Student: The target is a polymerase nucleotidyl transferase domain-containing protein from Bacteroidota, with this sequence: MKKNREIVLNAIRSTLSQIAPAGTKVVLFGSRARGDARDDSDWDILIILDKTKLEADDYDNISYPLRELGWKLKECINPVMYTLKDWMKYSFSPFYHNVTNEGIILL

The starting nanobody, numbered sequentially along its chain, is: ELQLVESGGGLVQAGGSLTVSCAASGFISDYQYVGWSRQAPGKERELVAMILSSGSLVYADTVEGRFTISRDNAKNTLYLQMNSLKPEDTAMYYCVAINDDWSTVRIKNKRYWGQGTQVTVSG

Structure prediction before any mutation:
Amino acid sequence: MKKNREIVLNAIRSTLSQIAPAGTKVVLFGSRARGDARDDSDWDILIILDKTKLEADDYDNISYPLRELGWKLKECINPVMYTLKDWMKYSFSPFYHNVTNEGIILL
Amino acid sequence: ELQLVESGGGLVQAGGSLTVSCAASGFISDYQYVGWSRQAPGKERELVAMILSSGSLVYADTVEGRFTISRDNAKNTLYLQMNSLKPEDTAMYYCVAINDDWSTVRIKNKRYWGQGTQVTVSG
């Protein structure tokens, strides 16, 4: 059964509100943010943690639950994690530019 | 409107030290991120150092351990102390202030740049 965009986004927001540390910023980017997505397109999710280094528990506690949500919804949810330090360190990159131009804030 | 003016650039021998400073016309404490970027001839602009809103410091790998960013909120001034300078550090150095407004559906990114100050390291 095909799910609509808002159902998927609300599920993602609900999951993140339960698992994301305070100060976390979350952005939808890619074709789902631009509005040119196909039904089988990934949900590209940027997660910026307000800390200086990523730890193994960050993947276990944040990325994995989002991937698991995708399996439950039959959607491909593709989390990409950065620390705020690394996000700002690469703030002159094409990726940073694309996300800031097209991204939709989820959290 | 924030205006940024860099000063303190010049010619320095390899291994030497130099401090550049950035005077702001408005409160730099009103901006989420303040820092320094640089651009060498024929290269893309790159981040050098930044002070995050939390007070955390960010350095490019190429300068970490040699450069120190600081600010004096009373003087509304940002500093970059550069030690152990190398010819590869030769570049125009720009003060930057950044606000990423995350309070809306879309990110609004405002960046303010100074005119730059030239640092030349002779070997």
């Amino acid at each position: 059964m095909k799910k609509n965009r808002e159902i998927v986004l609300n599920a993602i927001r609900s999951t993140l509100s339960q698992i994301a540390p305070a100060g976390t910023k979350v952005v939808l980017f890619g074709s789902r943010a631009r509005g040119d997505a196909r039904d089988d397109s990934d949900w590209d999710i940027l997660i910026i943690l307000d800390k200086t280094k990523l730890e193994a528990d960050d993947y276990d506690n944040i990325s994995y639950p989002l991937r698991e949500l995708g399996w439950k919804l039959k959607e491909c949810i593709n989390p990409v994690m950065y620390t705020l330090k690394d996000w700002m360190k690469y703030s002159f990159s094409p990726f940073y530019h694309n996300v800031t131009n097209e991204g939709i804030i989820l959290l | 409107e924030l205006q940024l003016v860099e000063s303190g650039g010049g010619l320095v021998q390899a291994g030497g030290s130099l401090t550049v400073s950035c005077a702001a016309s408005g409160f730099i404490s009103d901006y989420q991120y303040v820092g320094w970027s640089r651009q060498a001839p024929g290269k893309e602009r790159e981040l050098v150092a930044m002070i995050l809103s939390s007070g955390s410091l960010v350095y490019a790998d190429t300068v970490e351990g040699r450069f120190t960013i600081s600010r004096d909120n009373a003087k509304n001034t940002l500093y970059l102390q550069m030690n152990s300078l190398k010819p590869e550090d030769t570049a125009m150095y720009y003060c930057v202030a950044i606000n990423d407004d995350w309070s809306t559906v879309r990110i609004k990114n405002k960046r303010y740049w100074g005119q730059g100050t030239q640092v030349t390291v002779s070997g």

Tutor: Every structure and outcome we discuss is a computed prediction rather than an experimental measurement.

Student: Does p.Val105Arg disrupt the binder's association with the target?

Tutor: No, predicted association is about the same. In CDR3, binder Val105 forms a backbone-to-backbone hydrogen bond with target Ile105. Arginine keeps that bond and adds packing against target Ile104, while CDR2 loses contacts with target Leu84 and Lys85. A main-chain bond plausibly tolerates different side chains. The starting design remains the incumbent.

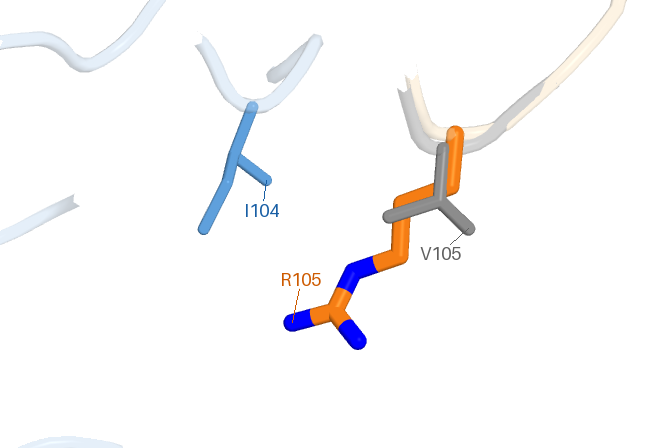
The p.Val105Arg replacement beside target Ile104, with the old side chain gray, the new one orange and the target blue. In every panel, a dashed line is a polar contact in that particular model; the text goes by what most predictions agree on, which may be fewer bonds.

Student: Tell me whether p.Leu52Arg + p.Val58Ile binds better or worse than the incumbent.

Tutor: Far worse, by prediction. In CDR2, binder Leu52 rests against target Leu84 and Met88, and binder Val58 against target Lys85 and Lys89. The variant has no reliable pose. A charge on that hydrophobic patch may be responsible, but the two replacements are not separated.

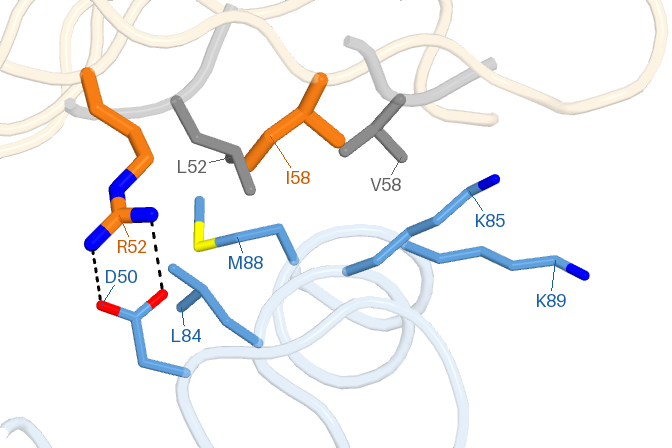
The p.Leu52Arg + p.Val58Ile replacements with target Asp50, Leu84, Lys85, Met88 and Lys89.

Student: Does the nanobody bind better with p.Tyr59Arg?

Tutor: No, modelled binding is about the same. Tyrosine and arginine at this CDR2 position both only graze target Lys89, so there is probably little to gain or lose. The incumbent stays.

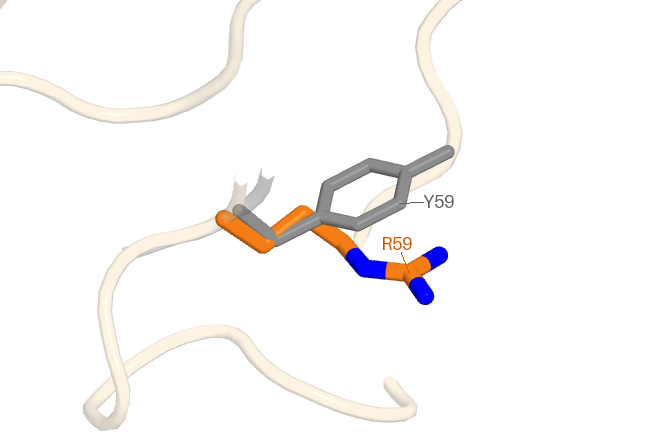
The p.Tyr59Arg replacement, with no target residue near enough to draw.

Student: Might the p.Asn109Glu variant be expected to bind more poorly?

Tutor: No; it is predicted to bind far better, and becomes the incumbent. Binder Asn109 in CDR3 scarcely reaches target Tyr96, whereas glutamate packs against it and hydrogen-bonds to it. The longer side chain probably brings a good acceptor within reach of the tyrosine hydroxyl. Meanwhile, binder Asp100 gives up its own bond to that tyrosine, and binder Arg106 gains one to the backbone of target Gly103.

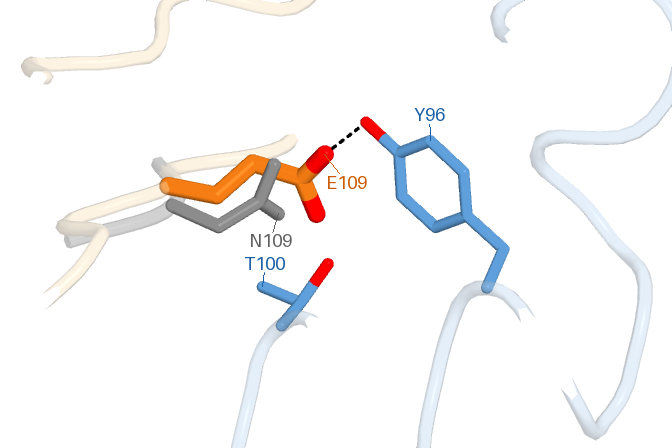
The p.Asn109Glu replacement with target Tyr96 and Thr100.

Student: True or false: p.Val58Glu strengthens binding.

Tutor: False; predicted binding gets much weaker. Binder Val58 lies against target Lys89, and with glutamate the complex cannot be placed with confidence. An acid near lysine looks attractive, but valine may be using the lysine's hydrocarbon stem, and binder Asp61 already pairs with its charge in the starting design.

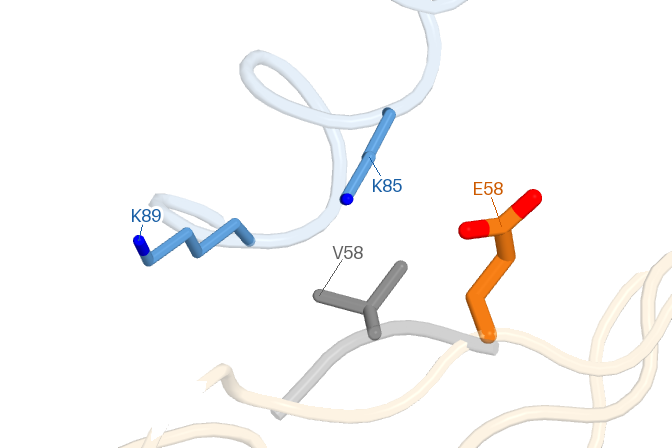
The p.Val58Glu replacement with target Lys85 and Lys89.

Student: Does p.Tyr33Val + p.Arg111Lys make this a better or a worse binder?

Tutor: A much worse binder, as computed. In CDR1, valine still touches target Met88 as tyrosine does, and in CDR3, lysine keeps arginine's hydrogen bond to the backbone of target Ser91. The losses lie elsewhere: binder Arg45 leaves target Phe92, and binder Arg106 and Glu109 lose their bonds to target Gly103 and Tyr96, respectively. The smaller side chains may shift the fit, though neither can be blamed alone.

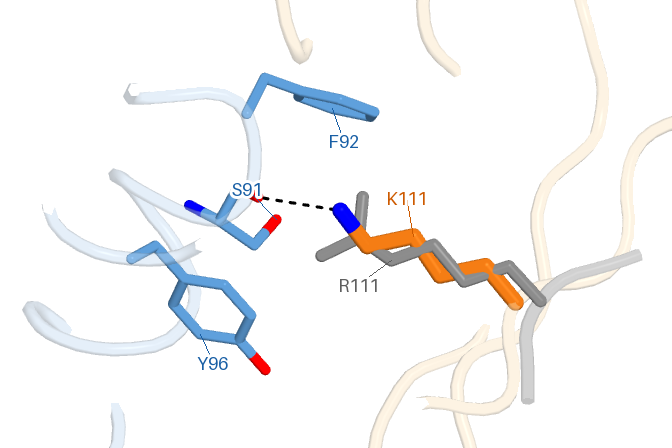
The p.Arg111Lys replacement with target Ser91, Phe92 and Tyr96.

Student: Does p.Tyr33Trp + p.Arg111Asp disrupt association?

Tutor: Yes, severe disruption is predicted. The incumbent uses these positions to meet target Met88 and the Ser91 backbone, and the variant finds no convincing pose. Tryptophan may crowd the site, and an aspartate side chain cannot donate a hydrogen bond as arginine can. Either could matter.

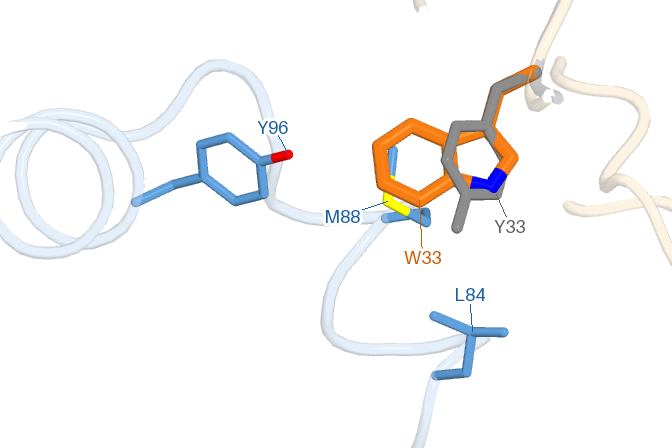
The p.Tyr33Trp replacement, overlaid on the incumbent's pose, with target Leu84, Met88 and Tyr96.

Student: Tell me whether p.Met50Trp leaves binding better or worse.

Tutor: Much worse in the prediction. Binder Met50 in CDR2 nestles against target Met88, while tryptophan leaves the binding geometry uncertain. A flexible methionine can mould itself to a neighbour where a broad, rigid ring probably cannot.

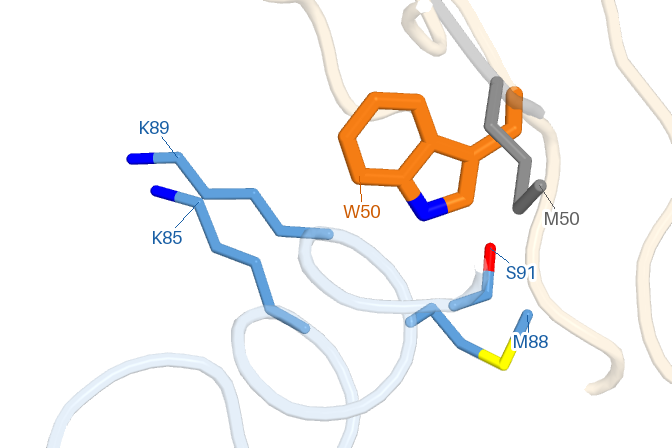
The p.Met50Trp replacement with target Lys85, Met88, Lys89 and Ser91.

Student: Is binding better with p.Ile107Met?

Tutor: No, it is predicted to be far worse. Binder Ile107 in CDR3 sits against target Val27, Thr100 and Ile105, and methionine yields no dependable pose. Both are hydrophobic, which suggests that isoleucine's compact, branched shape matters here.

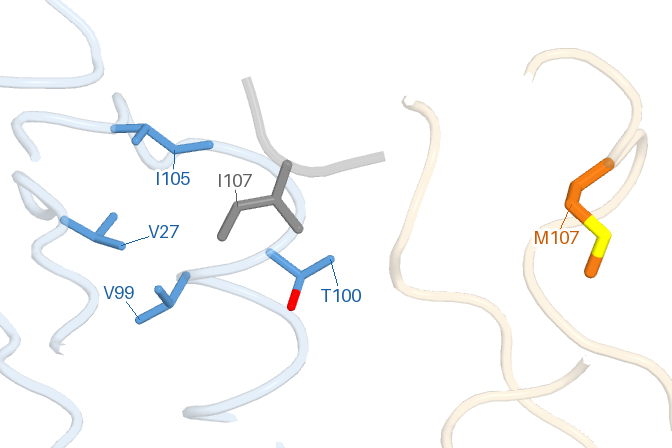
The p.Ile107Met replacement, overlaid on the incumbent's pose, with target Val27, Val99, Thr100 and Ile105.

Student: Might p.Glu109Gln be expected to bind more poorly?

Tutor: Yes, much poorer binding is expected. Glutamine retains the hydrogen bond to target Tyr96 but loses glutamate's packing against it. The two side chains are nearly the same size, so the charged carboxylate may be the better partner for the hydroxyl.

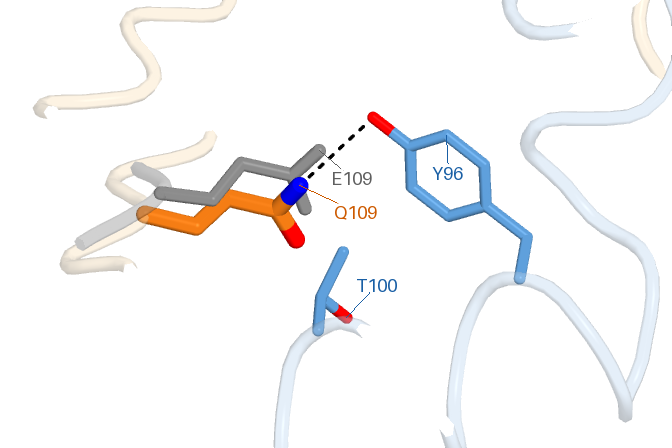
The p.Glu109Gln replacement with target Tyr96 and Thr100.

Student: True or false: p.Trp102Leu strengthens binding.

Tutor: False; computed binding weakens greatly. Binder Trp102 in CDR3 spreads across Lys25, Val27, Ile48 and Ile105 on the target's strands. With leucine, no trustworthy pose emerges. It is probably too small to cover the surface that the indole ring spans.

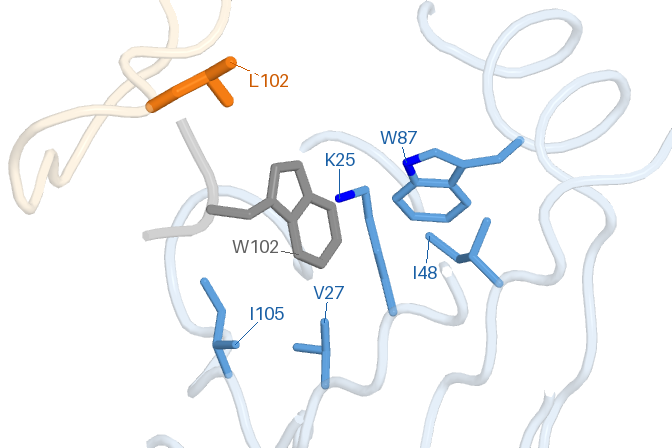
The p.Trp102Leu replacement, overlaid on the incumbent's pose, with target Lys25, Val27, Ile48, Trp87 and Ile105.

Student: Would you judge p.Glu109Trp a better or a worse binder?

Tutor: A far worse one, by prediction. Glutamate bonds to and packs against target Tyr96, but the tryptophan variant has no well-defined placement. Any chance of aromatic stacking seems not to offset the added bulk and the missing carboxylate.

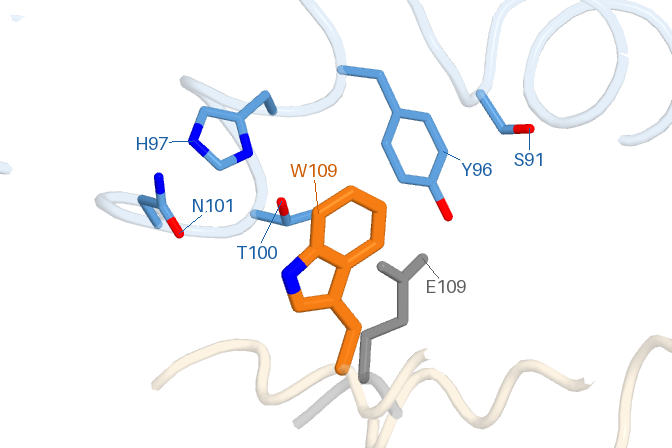
The p.Glu109Trp replacement with target Ser91, Tyr96, His97, Thr100 and Asn101.

Student: Does p.Thr104Gly disrupt association?

Tutor: No, predicted association improves, and this variant becomes the incumbent, keeping Glu109. Threonine and glycine at this CDR3 position both merely brush target Ile105. Binder Arg106 loses its bond to target Gly103, and binder Ile107 its contact with target Val27, so the contacts do not explain the gain. Glycine may let the loop bend more comfortably.

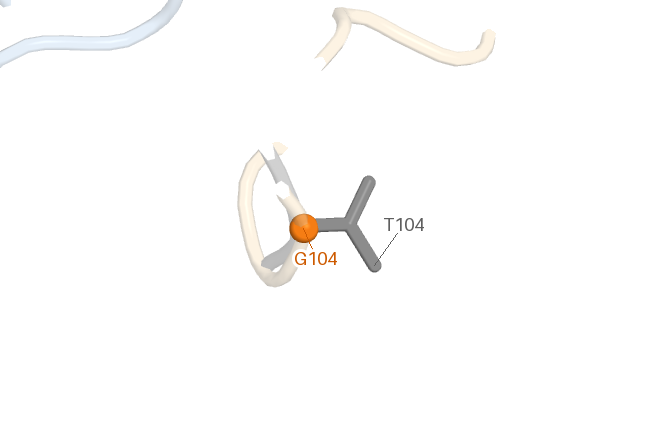
The p.Thr104Gly replacement, with no target residue near enough to draw.

Student: Tell me whether p.Tyr33Glu binds better or worse than this incumbent.

Tutor: Far worse, as modelled. Binder Tyr33 leans on target Met88, and the glutamate variant cannot be positioned reliably. An aromatic ring suits methionine's nonpolar, sulfur-containing side chain, whereas a carboxylate would probably be costly to bury there.

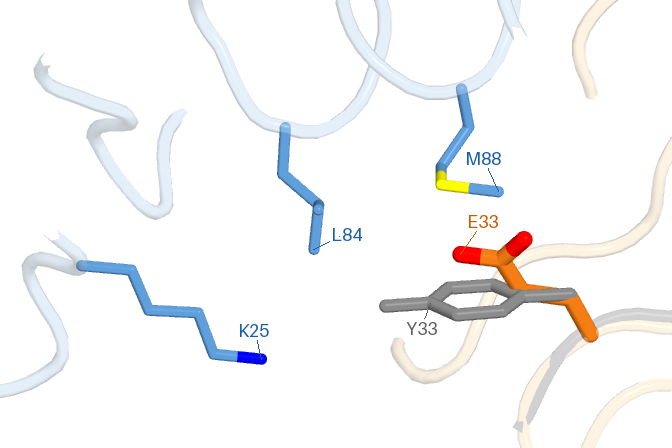
The p.Tyr33Glu replacement, overlaid on the incumbent's pose, with target Lys25, Leu84 and Met88.

Student: Does the nanobody bind better with p.Arg111Asn?

Tutor: No, predicted binding is much worse. Binder Arg111 hydrogen-bonds to the backbone of target Ser91. The variant adopts a different pose, with asparagine bonding to target Arg67. Asparagine may be too short to hold the original contact, and the new bond belongs to a less favored arrangement.

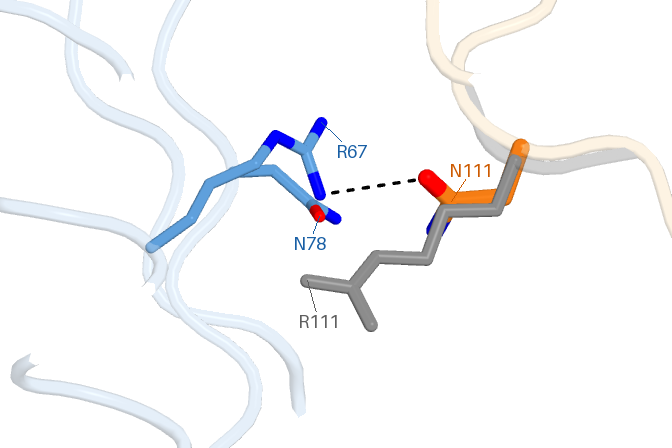
The p.Arg111Asn replacement, with the incumbent overlaid on the variant's pose, beside target Arg67 and Asn78.

Student: Might p.Glu109Asn be expected to bind more poorly?

Tutor: Yes, far poorer binding is expected. Returning to asparagine trades the hydrogen bond and packing on target Tyr96 for a glancing touch. Binder Leu52, Val58 and Ile107 regain contacts with target Leu84, Lys85 and Val27, respectively, but these apparently cannot compensate.

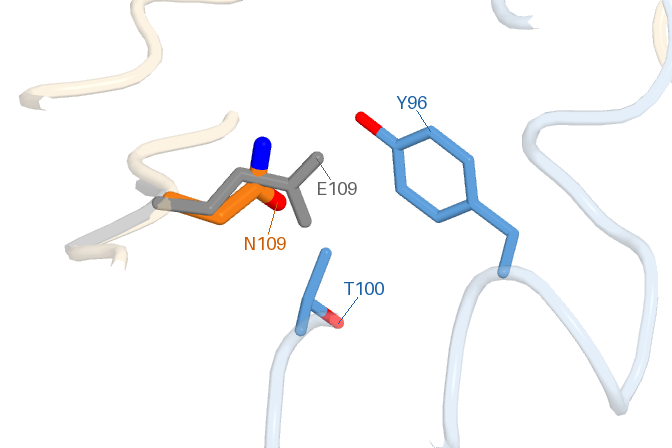
The p.Glu109Asn replacement with target Tyr96 and Thr100.

Student: True or false: p.Asp100Val + p.Val105Arg strengthens binding.

Tutor: True, predicted binding improves, and both replacements join the incumbent. In CDR3, binder Asp100 only skims target Lys25, and valine only skims target Tyr96. Binder Arg105 keeps the backbone bond to target Ile105 and adds packing on target Ile104, despite approaching the like-charged target Arg5. Binder Val58 gains contact with target Lys85, and binder Ile107 with target Val27 and Val99. The earlier p.Val105Arg variant is neutral, but it has a different background, so the credit belongs to the pair.

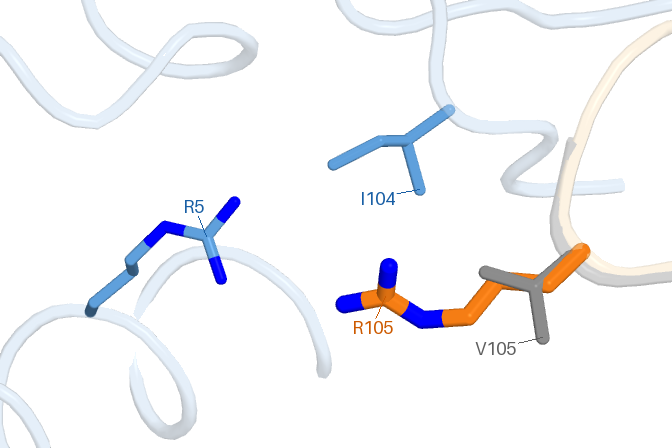
The p.Val105Arg replacement with target Arg5 and Ile104.

Student: Does p.Trp102Leu + p.Gly104Val give a better or a worse binder?

Tutor: A much worse binder is predicted. Leucine keeps tryptophan's contacts with target Lys25 and Ile105 but loses Val27 and Ile48. Valine, like glycine, hardly meets target Ile105. The reduced coverage agrees with the result for p.Trp102Leu alone, although valine may also contribute.

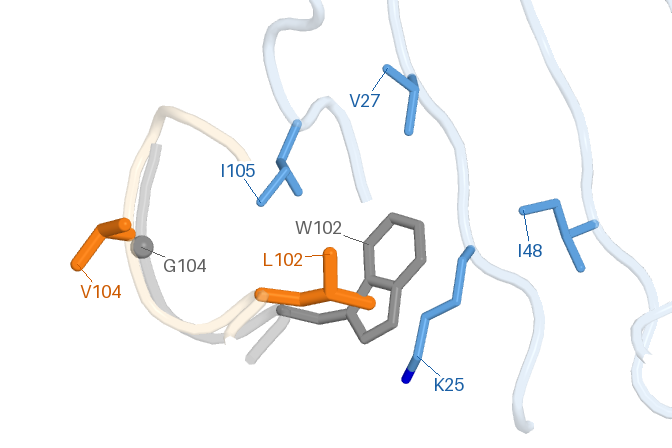
The p.Trp102Leu + p.Gly104Val replacements with target Lys25, Val27, Ile48 and Ile105.

Student: Does p.Gly104Ile disrupt association?

Tutor: Yes, predicted association is weaker, so glycine stays. Either residue makes only marginal contact with target Ile105, and elsewhere binder Val58 loses its packing on target Lys85. The local contacts explain little. Threonine, valine and isoleucine all branch next to the backbone, so they may restrict a loop shape that glycine permits.

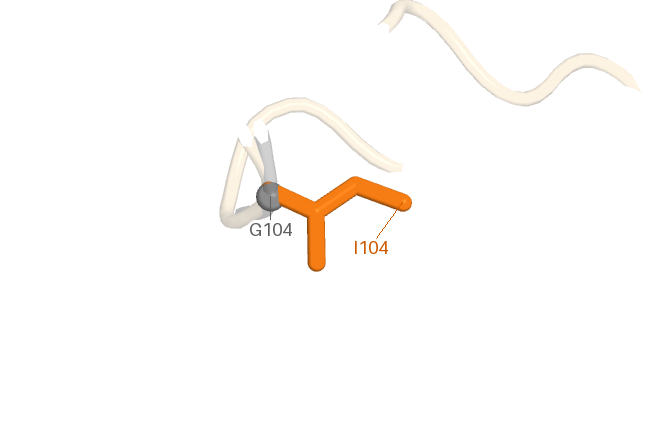
The p.Gly104Ile replacement, with no target residue near enough to draw.

Student: Which design ranks best overall?

Tutor: The one carrying p.Asp100Val + p.Thr104Gly + p.Val105Arg + p.Asn109Glu, all in CDR3. It is predicted to bind far better than the start, with a confidently modelled interface. Its sequence is: ELQLVESGGGLVQAGGSLTVSCAASGFISDYQYVGWSRQAPGKERELVAMILSSGSLVYADTVEGRFTISRDNAKNTLYLQMNSLKPEDTAMYYCVAINVDWSGRRIKEKRYWGQGTQVTVSG

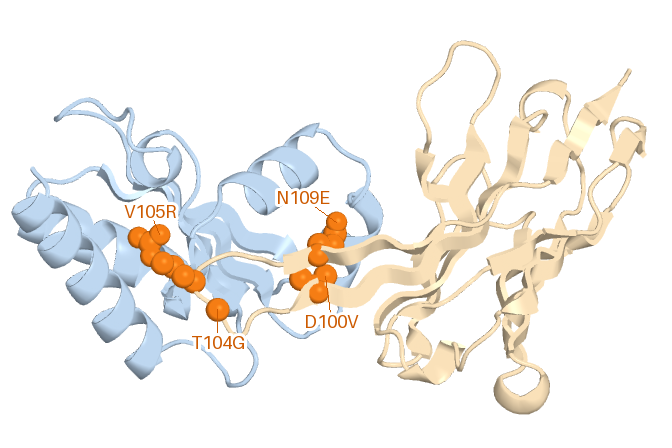
The whole final complex, with the target pale blue, the binder pale orange and the side chains that differ from the start as orange spheres.

Student: What does this target want from a binder?

Tutor: Around the target's strands, the predictions favor hydrophobic side chains of particular shapes. Binder Trp102 lays a broad ring over target Lys25, Val27, Ile48 and Ile105, while the branched binder Ile107 fits against target Val27, Val99, Thr100 and Ile105. Between them, binder position 105 pairs its backbone with target Ile105, and binder Arg106 bonds to the backbone of target Glu102. Glycine is preferred among the residues tried at binder position 104, and binder Val100 and Arg105 are favored together.

For polar contacts, they favor glutamate at binder position 109, engaging target Tyr96, and a long hydrogen-bond donor, arginine, at binder position 111, reaching the backbone of target Ser91.

Around target Met88, they favor the aromatic binder Tyr33 and the nonpolar Met50 and Leu52, with binder Val58 against target Lys85 and Lys89. The framework also takes part, though no variant probes it: binder Ser37, Arg45, Leu47 and Trp113 surround target Phe92, and binder Asp61 forms a salt bridge with target Lys89.

In the binder, the predictions argue against glutamate at 33 or 58, tryptophan at 50, leucine at 102, branched side chains at 104, methionine at 107, an amide or bulky ring at 109, and a short side chain at 111. Even a conservative replacement can cost much predicted binding where shape or charge already suits the target.